Biochemist: What is the target, and where does the binder sit on it?

Structural biologist: It is a DUF433 domain-containing protein from Chloroflexota, possibly just one domain of it. The site spans helices and loops, mixing hydrophobic side chains with charged and polar ones.

Biochemist: The target sequence is: MDTIISINLISTNPAVRSGRPCIAGTTIEVSAIVIAKIVHMQTPDEIAVDYHLTLAQVYAALAYYYDHKAEIDEQIAAQNAIADAFKEKRIGSRHSPLFG

The starting design, a 67-residue minibinder, is: PSPAERDAMLARAERIIDAIIDGAGPEEADELDNLREFIRRVRRSPNGFRVRFARHHQTLLDWVLEQ

This is the structural model for those sequences.
């Protein structure tokens, strides 16, 4: 019988990034690492330096992504939608509230 | 823009976010905080001038700088 050995580098907390998966002990989302690696083609070493993370933390985020791809892809799409919605807002605008 | 001009732009964005974030709804505040933390990391990184912004970060940065 195999004993499972946990790598405790990815966590969720309702109070941090609305419960989205993060590098444990940080506010750095798995989605941020995924985008850096897969979309912007940064190497794991560059990501580790830029985010002040270990390679273990970077690879844990990538491993979590491939094991939870649909979840993370949906989160990225939702983040894009939220950012797009900001385009209709302007501080001091008489035509749109600051935030809804 | 030059590295110095880019850093000045990011510094201005960080100050704008600091000024507006407490008035934002929870979802908007979370995204503004996410961008602010990313800006801080880019600004302190020796290779920050090479870092490209994800689409949602670039969209939000552009919006912030227009405020």
């Amino acid at each position: 019988m195999d004993t499972i050995i946990s790598i405790n580098l990815i966590s969720t907390n309702p109070a941090v990034r609305s419960g989205r998966p993060c590098i444990a002990g940080t506010t750095i989302e798995v989605s941020a690492i995924v985008i850096a690696k897969i979309v912007h083609m940064q190497t794991p070493d560059e990501i580790a330096v830029d985010y002040h993370l270990t390679l273990a933390q970077v690879y844990a985020a990538l491993a979590y992504y491939y094991d939870h791809k649909a979840e993370i892809d949906e989160q990225i799409a939702a983040q894009n939608a939220i950012a797009d919605a900001f385009k209709e807002k302007r501080i001091g605008s008489r035509h749109s509230p600051l935030f809804g | 823009p030059s590295p110095a001009e880019r850093d000045a732009m990011l510094a201005r964005a960080e100050r704008i976010i600091d000024a507006i974030i407490d008035g934002a709804g929870p979802e908007e505040a979370d995204e503004l905080d996410n961008l602010r933390e990313f800006i801080r990391r880019v600004r302190r990184s020796p290779n920050g001038f090479r870092v490209r912004f994800a689409r949602h970060h670039q969209t939000l940065l552009d919006w912030v700088l227009e405020q």

Structural biologist: All the structures and outcomes here are computed predictions, with nothing measured in a lab.

Biochemist: Does the binder bind the target better with E27A?

Structural biologist: No, it is predicted to bind about the same. Glu27, in the binder's second helix, rests against target Ile82, which alanine hardly reaches. Binder Ile20 also loses target Ile91, and binder Trp63 loses target Lys89. These contacts seem to contribute little here. The start remains our baseline, the best design so far.

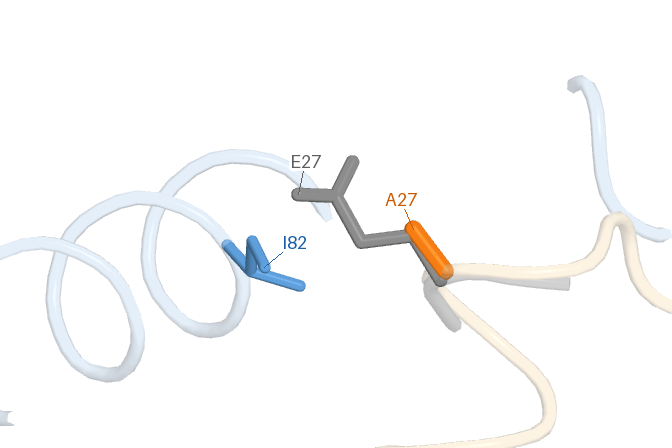
E27A beside target Ile82, with the old side chain in gray, the new one in orange and the target's residues in blue. In every panel, a dashed line is a polar contact in that particular model; the text goes by what most predictions agree on, which may be fewer bonds.

Biochemist: Summarise what N47G means for binding.

Structural biologist: Essentially unaltered binding is predicted. Binder loop residue 47 only grazes target Asp50, as either asparagine or glycine, so there is probably little to lose. Binder Val51 gains contact with that aspartate, while binder Arg41 leaves target Tyr51. The baseline stays.

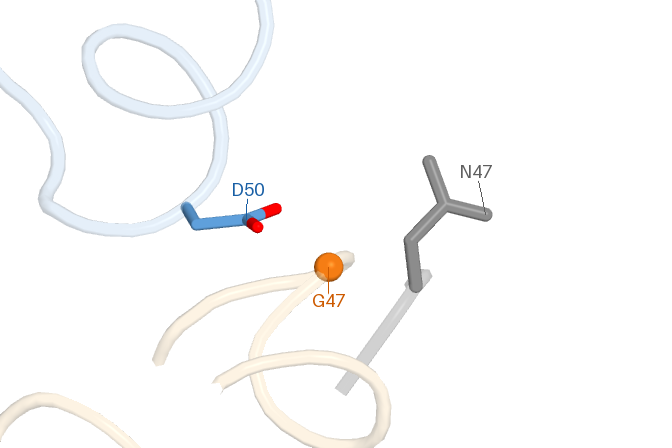
N47G beside target Asp50.

Biochemist: If we introduce E28Q, should we expect the binder to improve?

Structural biologist: No, expect no meaningful change. In the second helix, binder Glu28 lies against target Phe86 and Phe99 and forms a salt bridge with target Lys89. Glutamine, similar in shape but neutral, touches target Phe86 and Ile91 and has no bridge. The charge looks dispensable, but the mutation is not kept.

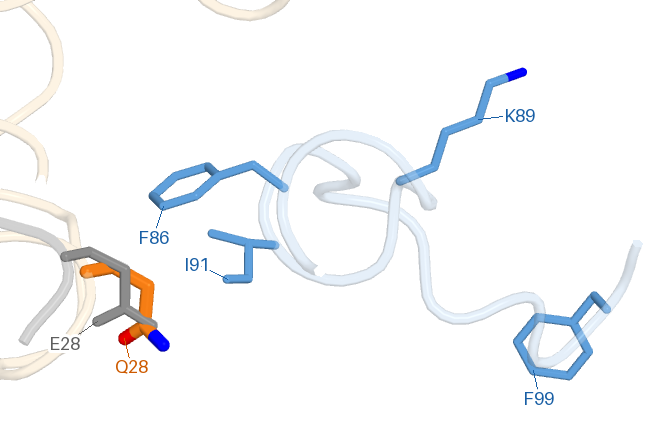
E28Q with target Phe86, Lys89, Ile91 and Phe99.

Biochemist: What happens to binding if we go with E28V?

Structural biologist: It is predicted to get weaker, so binder Glu28 stays. The variant cannot be placed reliably on the target, leaving no new contacts to read. Since glutamine is tolerated, lost charge is an unlikely explanation. Valine is shorter, branched near the backbone and less suited to a helix, any of which might matter.

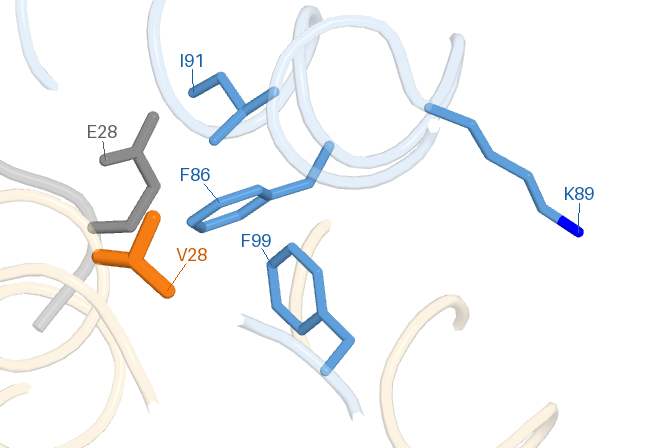
E28V with target Phe86, Lys89, Ile91 and Phe99.

Biochemist: Is the binder worse than the baseline after T59Y?

Structural biologist: Yes, it is predicted to bind far worse, and the mutation is dropped. Thr59, in the binder's third helix, sits against target Ala83 and Lys87. Tyrosine gives no trustworthy bound arrangement, so I can only infer that its ring is too large for that space.

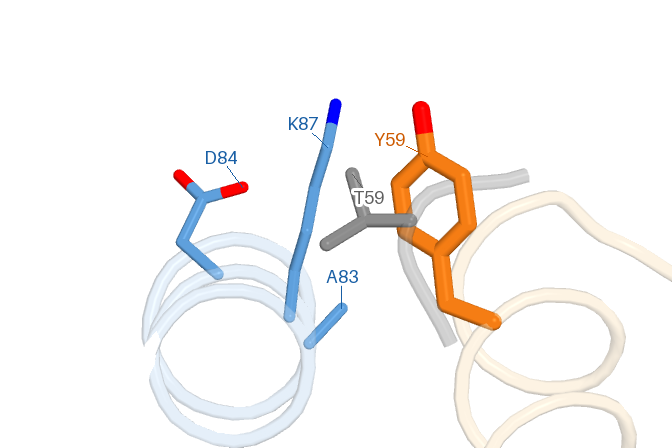
T59Y with target Ala83, Asp84 and Lys87.

Biochemist: Does the binder bind better with H56K?

Structural biologist: Yes, better in the prediction. Binder His56, in the third helix, contacts target Gln79 and Asn80, with a backbone hydrogen bond to the latter. Lysine keeps all that, reaches target Ile35 and hydrogen-bonds to target Gln79. Its long, flexible chain and polar tip may suit this mixed surface. Binder Asn34 also gains a hydrogen bond to target Arg17. H56K joins the baseline.

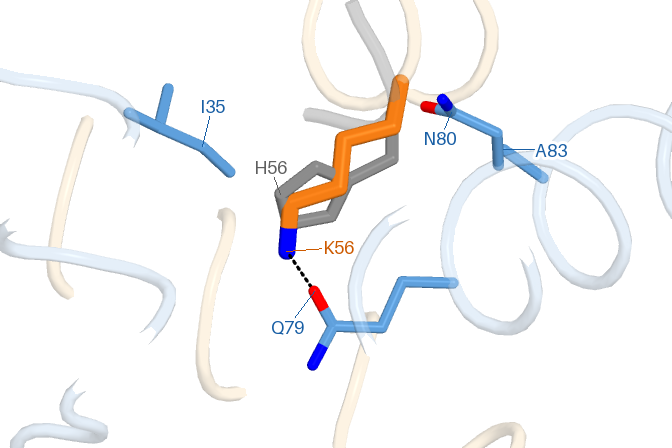
H56K with target Ile35, Gln79, Asn80 and Ala83.

Biochemist: Sum up the effect of R52Y on binding.

Structural biologist: Reduced binding is predicted. Binder Arg52, in a loop, makes a backbone hydrogen bond to target His40, whereas tyrosine leans on target His40 and Gln42. Farther off, binder Asp33 and Asn34 lose contacts with target Arg17, though binder Lys56 gains a salt bridge to target Glu29. That mixture gives no clear cause. Arginine stays.

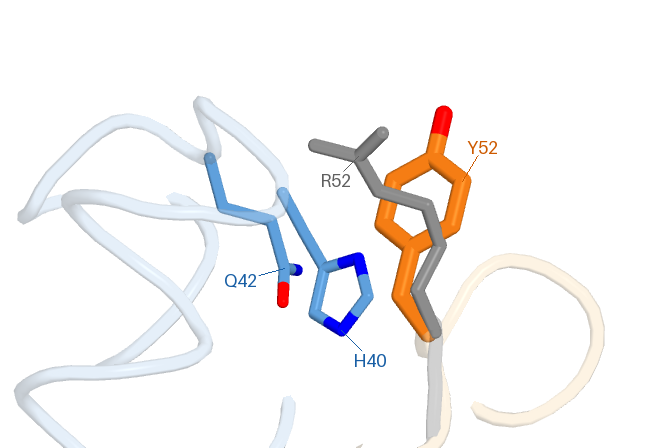
R52Y with target His40 and Gln42, the old binder overlaid on the new pose.

Biochemist: Should we expect an improvement if we introduce L60M?

Structural biologist: No, expect a decline. Leu60, in the binder's third helix, presses on target Phe86. Methionine touches both that ring and target Ala83, but the salt bridge from binder Glu28 to target Lys89 disappears. E28Q loses that bridge at no apparent cost, so the contacts don't readily explain this round. Leucine is retained.

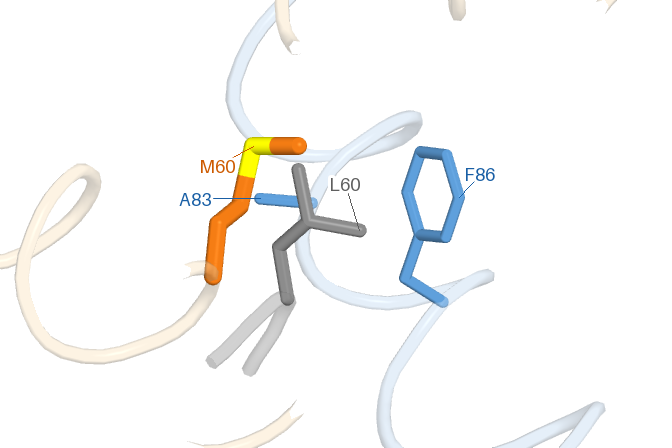
L60M with target Ala83 and Phe86.

Biochemist: What happens to binding with N34S?

Structural biologist: Predicted binding weakens. From the second helix, binder Asn34 hydrogen-bonds to target Arg17 and Glu29. Serine scarcely meets either, probably because it is too short to link them. Binder Lys56 also loses contact with target Ile35. The baseline keeps asparagine.

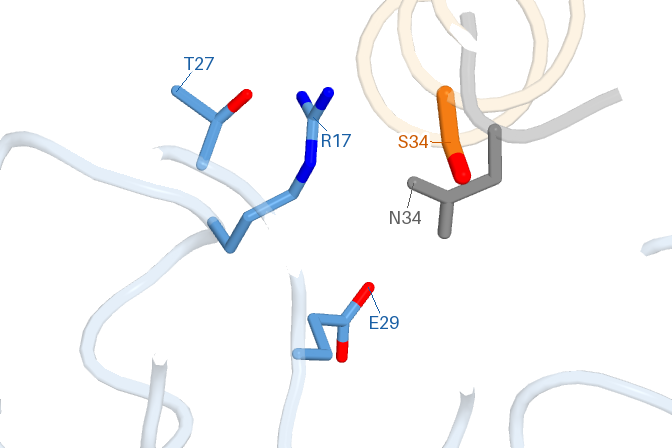
N34S with target Arg17, Thr27 and Glu29.

Biochemist: Is the binder worse than the baseline after V51M?

Structural biologist: No, it is predicted to bind better. Binder Val51, in a loop, has no consistent partner on the target, while the longer methionine lies against target Asp50. The binder also shifts, its Glu37 gaining a salt bridge to target Arg17 and a hydrogen bond to target Thr27, while its Asn34 loses the bond to that arginine. The benefit could come from the added reach, the repositioning or both. V51M is carried forward with H56K.

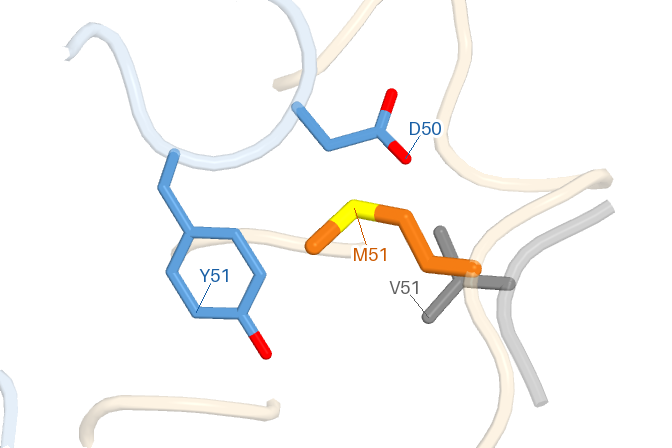
V51M with target Asp50 and Tyr51, the old binder overlaid on the new pose.

Biochemist: Does the binder bind the target better with E31M?

Structural biologist: Yes, far better by prediction. Binder Glu31, in the second helix, forms a salt bridge with target Arg20, hydrogen-bonds to target Gln79 and touches target Ile82. Methionine gives up the polar links and settles against the target's Ile82, Ala83 and Phe86. That hydrophobic patch likely suits a flexible nonpolar chain better than a carboxylate, which is costly to shield from water. E31M enters the baseline.

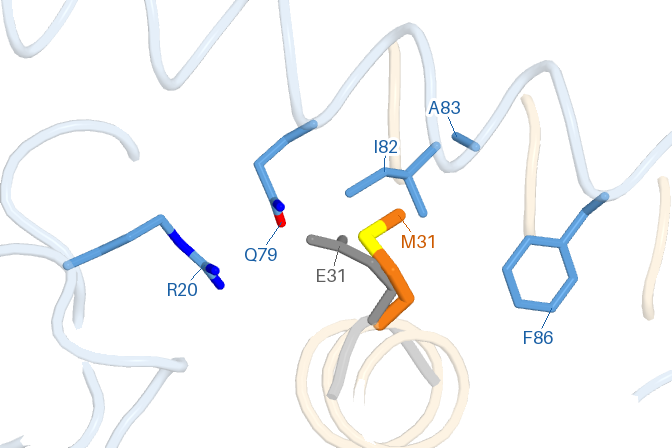
E31M with target Arg20, Gln79, Ile82, Ala83 and Phe86.

Biochemist: Summarise the binding consequence of R52P.

Structural biologist: Modelled binding is about the same. Binder Arg52 now rests on target His40, and proline keeps that contact while adding target Gln42. The loop apparently accepts a rigid, uncharged residue without profiting from it, so the baseline stands.

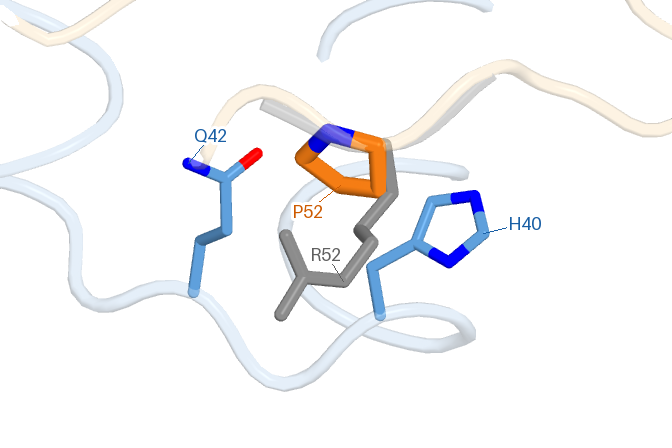
R52P with target His40 and Gln42.

Biochemist: If we introduce R52Y on this baseline, should we expect improvement?

Structural biologist: No, expect little change. Tyrosine lies against target His40 as arginine does, while binder Trp63 loses target Leu98 and binder Gln67 stops packing against target Ile91. The same mutation is harmful in its earlier round, which suggests that its effect depends on the surrounding design. It is not adopted.

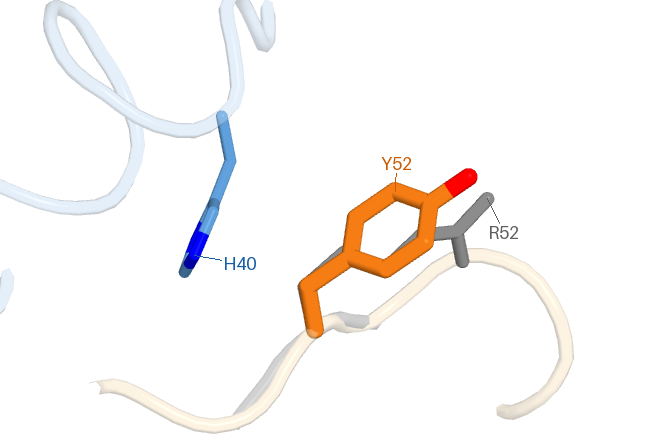
R52Y beside target His40.

Biochemist: What happens if we go with F38R?

Structural biologist: Nothing much; predicted binding is roughly unchanged. Phe38, in the binder's second helix, packs against target Tyr51, and arginine hydrogen-bonds to it instead. Tyrosine offers both a ring and a hydroxyl, so one interaction may substitute for the other. Binder Arg50 also loses its packing against target Glu46. Phenylalanine stays.

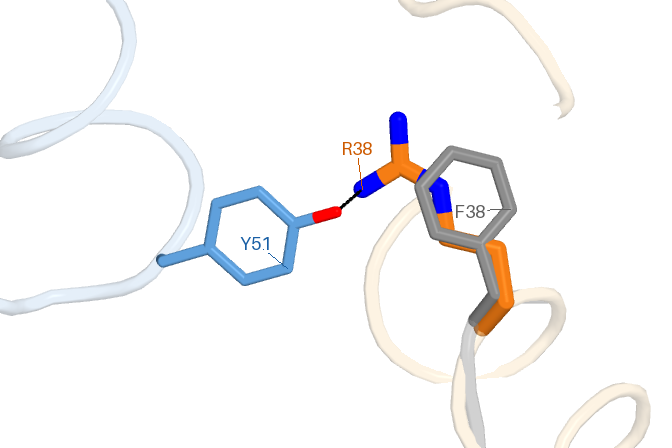
F38R beside target Tyr51.

Biochemist: Is the binder worse after L60M than the current baseline is?

Structural biologist: No, it is computed to bind about the same. Methionine again adds target Ala83 to leucine's contact with target Phe86. Nearby, binder Trp63 trades packing against target Lys89 and Leu98 for target Lys87. The contacts don't show why the earlier penalty is gone, but methionine helps in neither setting and is left out.

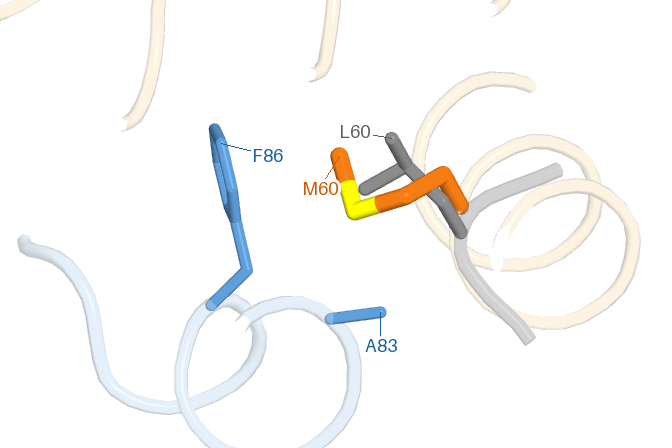
L60M with target Ala83 and Phe86.

Biochemist: Does the binder bind better with E27W?

Structural biologist: No, it is predicted to bind worse. Tryptophan touches target Ile82 just as binder Glu27 does. Binder Lys56 gains a hydrogen bond to target Gln79, but binder Trp63 loses target Leu98. Alanine is tolerated here in the starting design, so added bulk seems a likelier cause than lost charge. Glutamate stays.

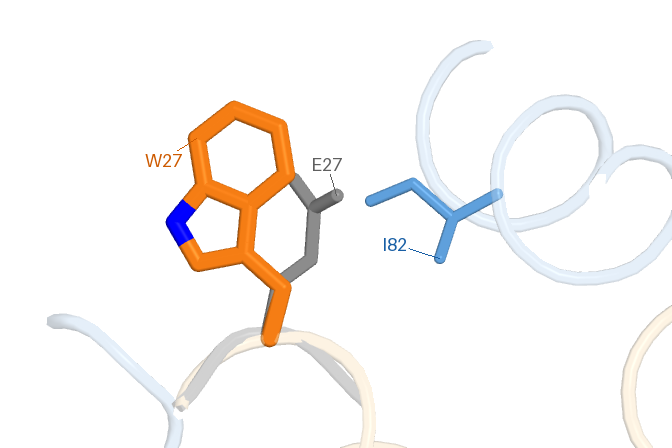
E27W beside target Ile82.

Biochemist: Which design comes out best overall?

Structural biologist: The one carrying H56K, V51M and E31M. It is predicted to bind far better than the start, with a confidently modelled interface.

Its sequence is: PSPAERDAMLARAERIIDAIIDGAGPEEADMLDNLREFIRRVRRSPNGFRMRFARKHQTLLDWVLEQ

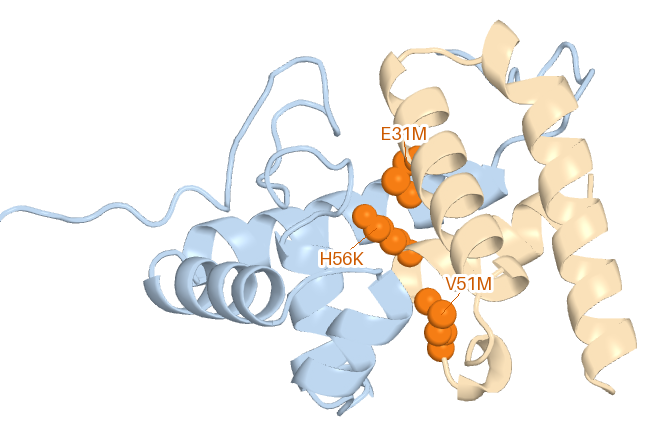
The whole final complex, with the target in pale blue, the binder in pale orange and the side chains that differ from the start as orange spheres.

Biochemist: So what does this target want from a binder?

Structural biologist: The predictions favor nonpolar cover for the target's Ile82, Ala83 and Phe86. Binder Met31 spans that patch, supported by the binder's compact Thr59, aliphatic Leu60 and aromatic Trp63, which also reaches the adjoining target loop. They also favor long, flexible side chains at binder positions 51 and 56: methionine against target Asp50, and lysine along target Gln79 and Asn80, with a salt bridge to target Glu29 in the final model.

Polar partners suit the charged part of the site. The binder's acidic Asp30, Asp33 and Glu37 pair with target Arg17, and binder Asn34 is long enough to hydrogen-bond to target Glu29.

On the binder, the predictions argue against tyrosine at 59 above all, and against tryptophan at 27, valine at 28 and serine at 34. Tyrosine at 52 and methionine at 60 are neutral at best, while arginine at 38, glycine at 47 and proline at 52 are tolerated without predicted gain.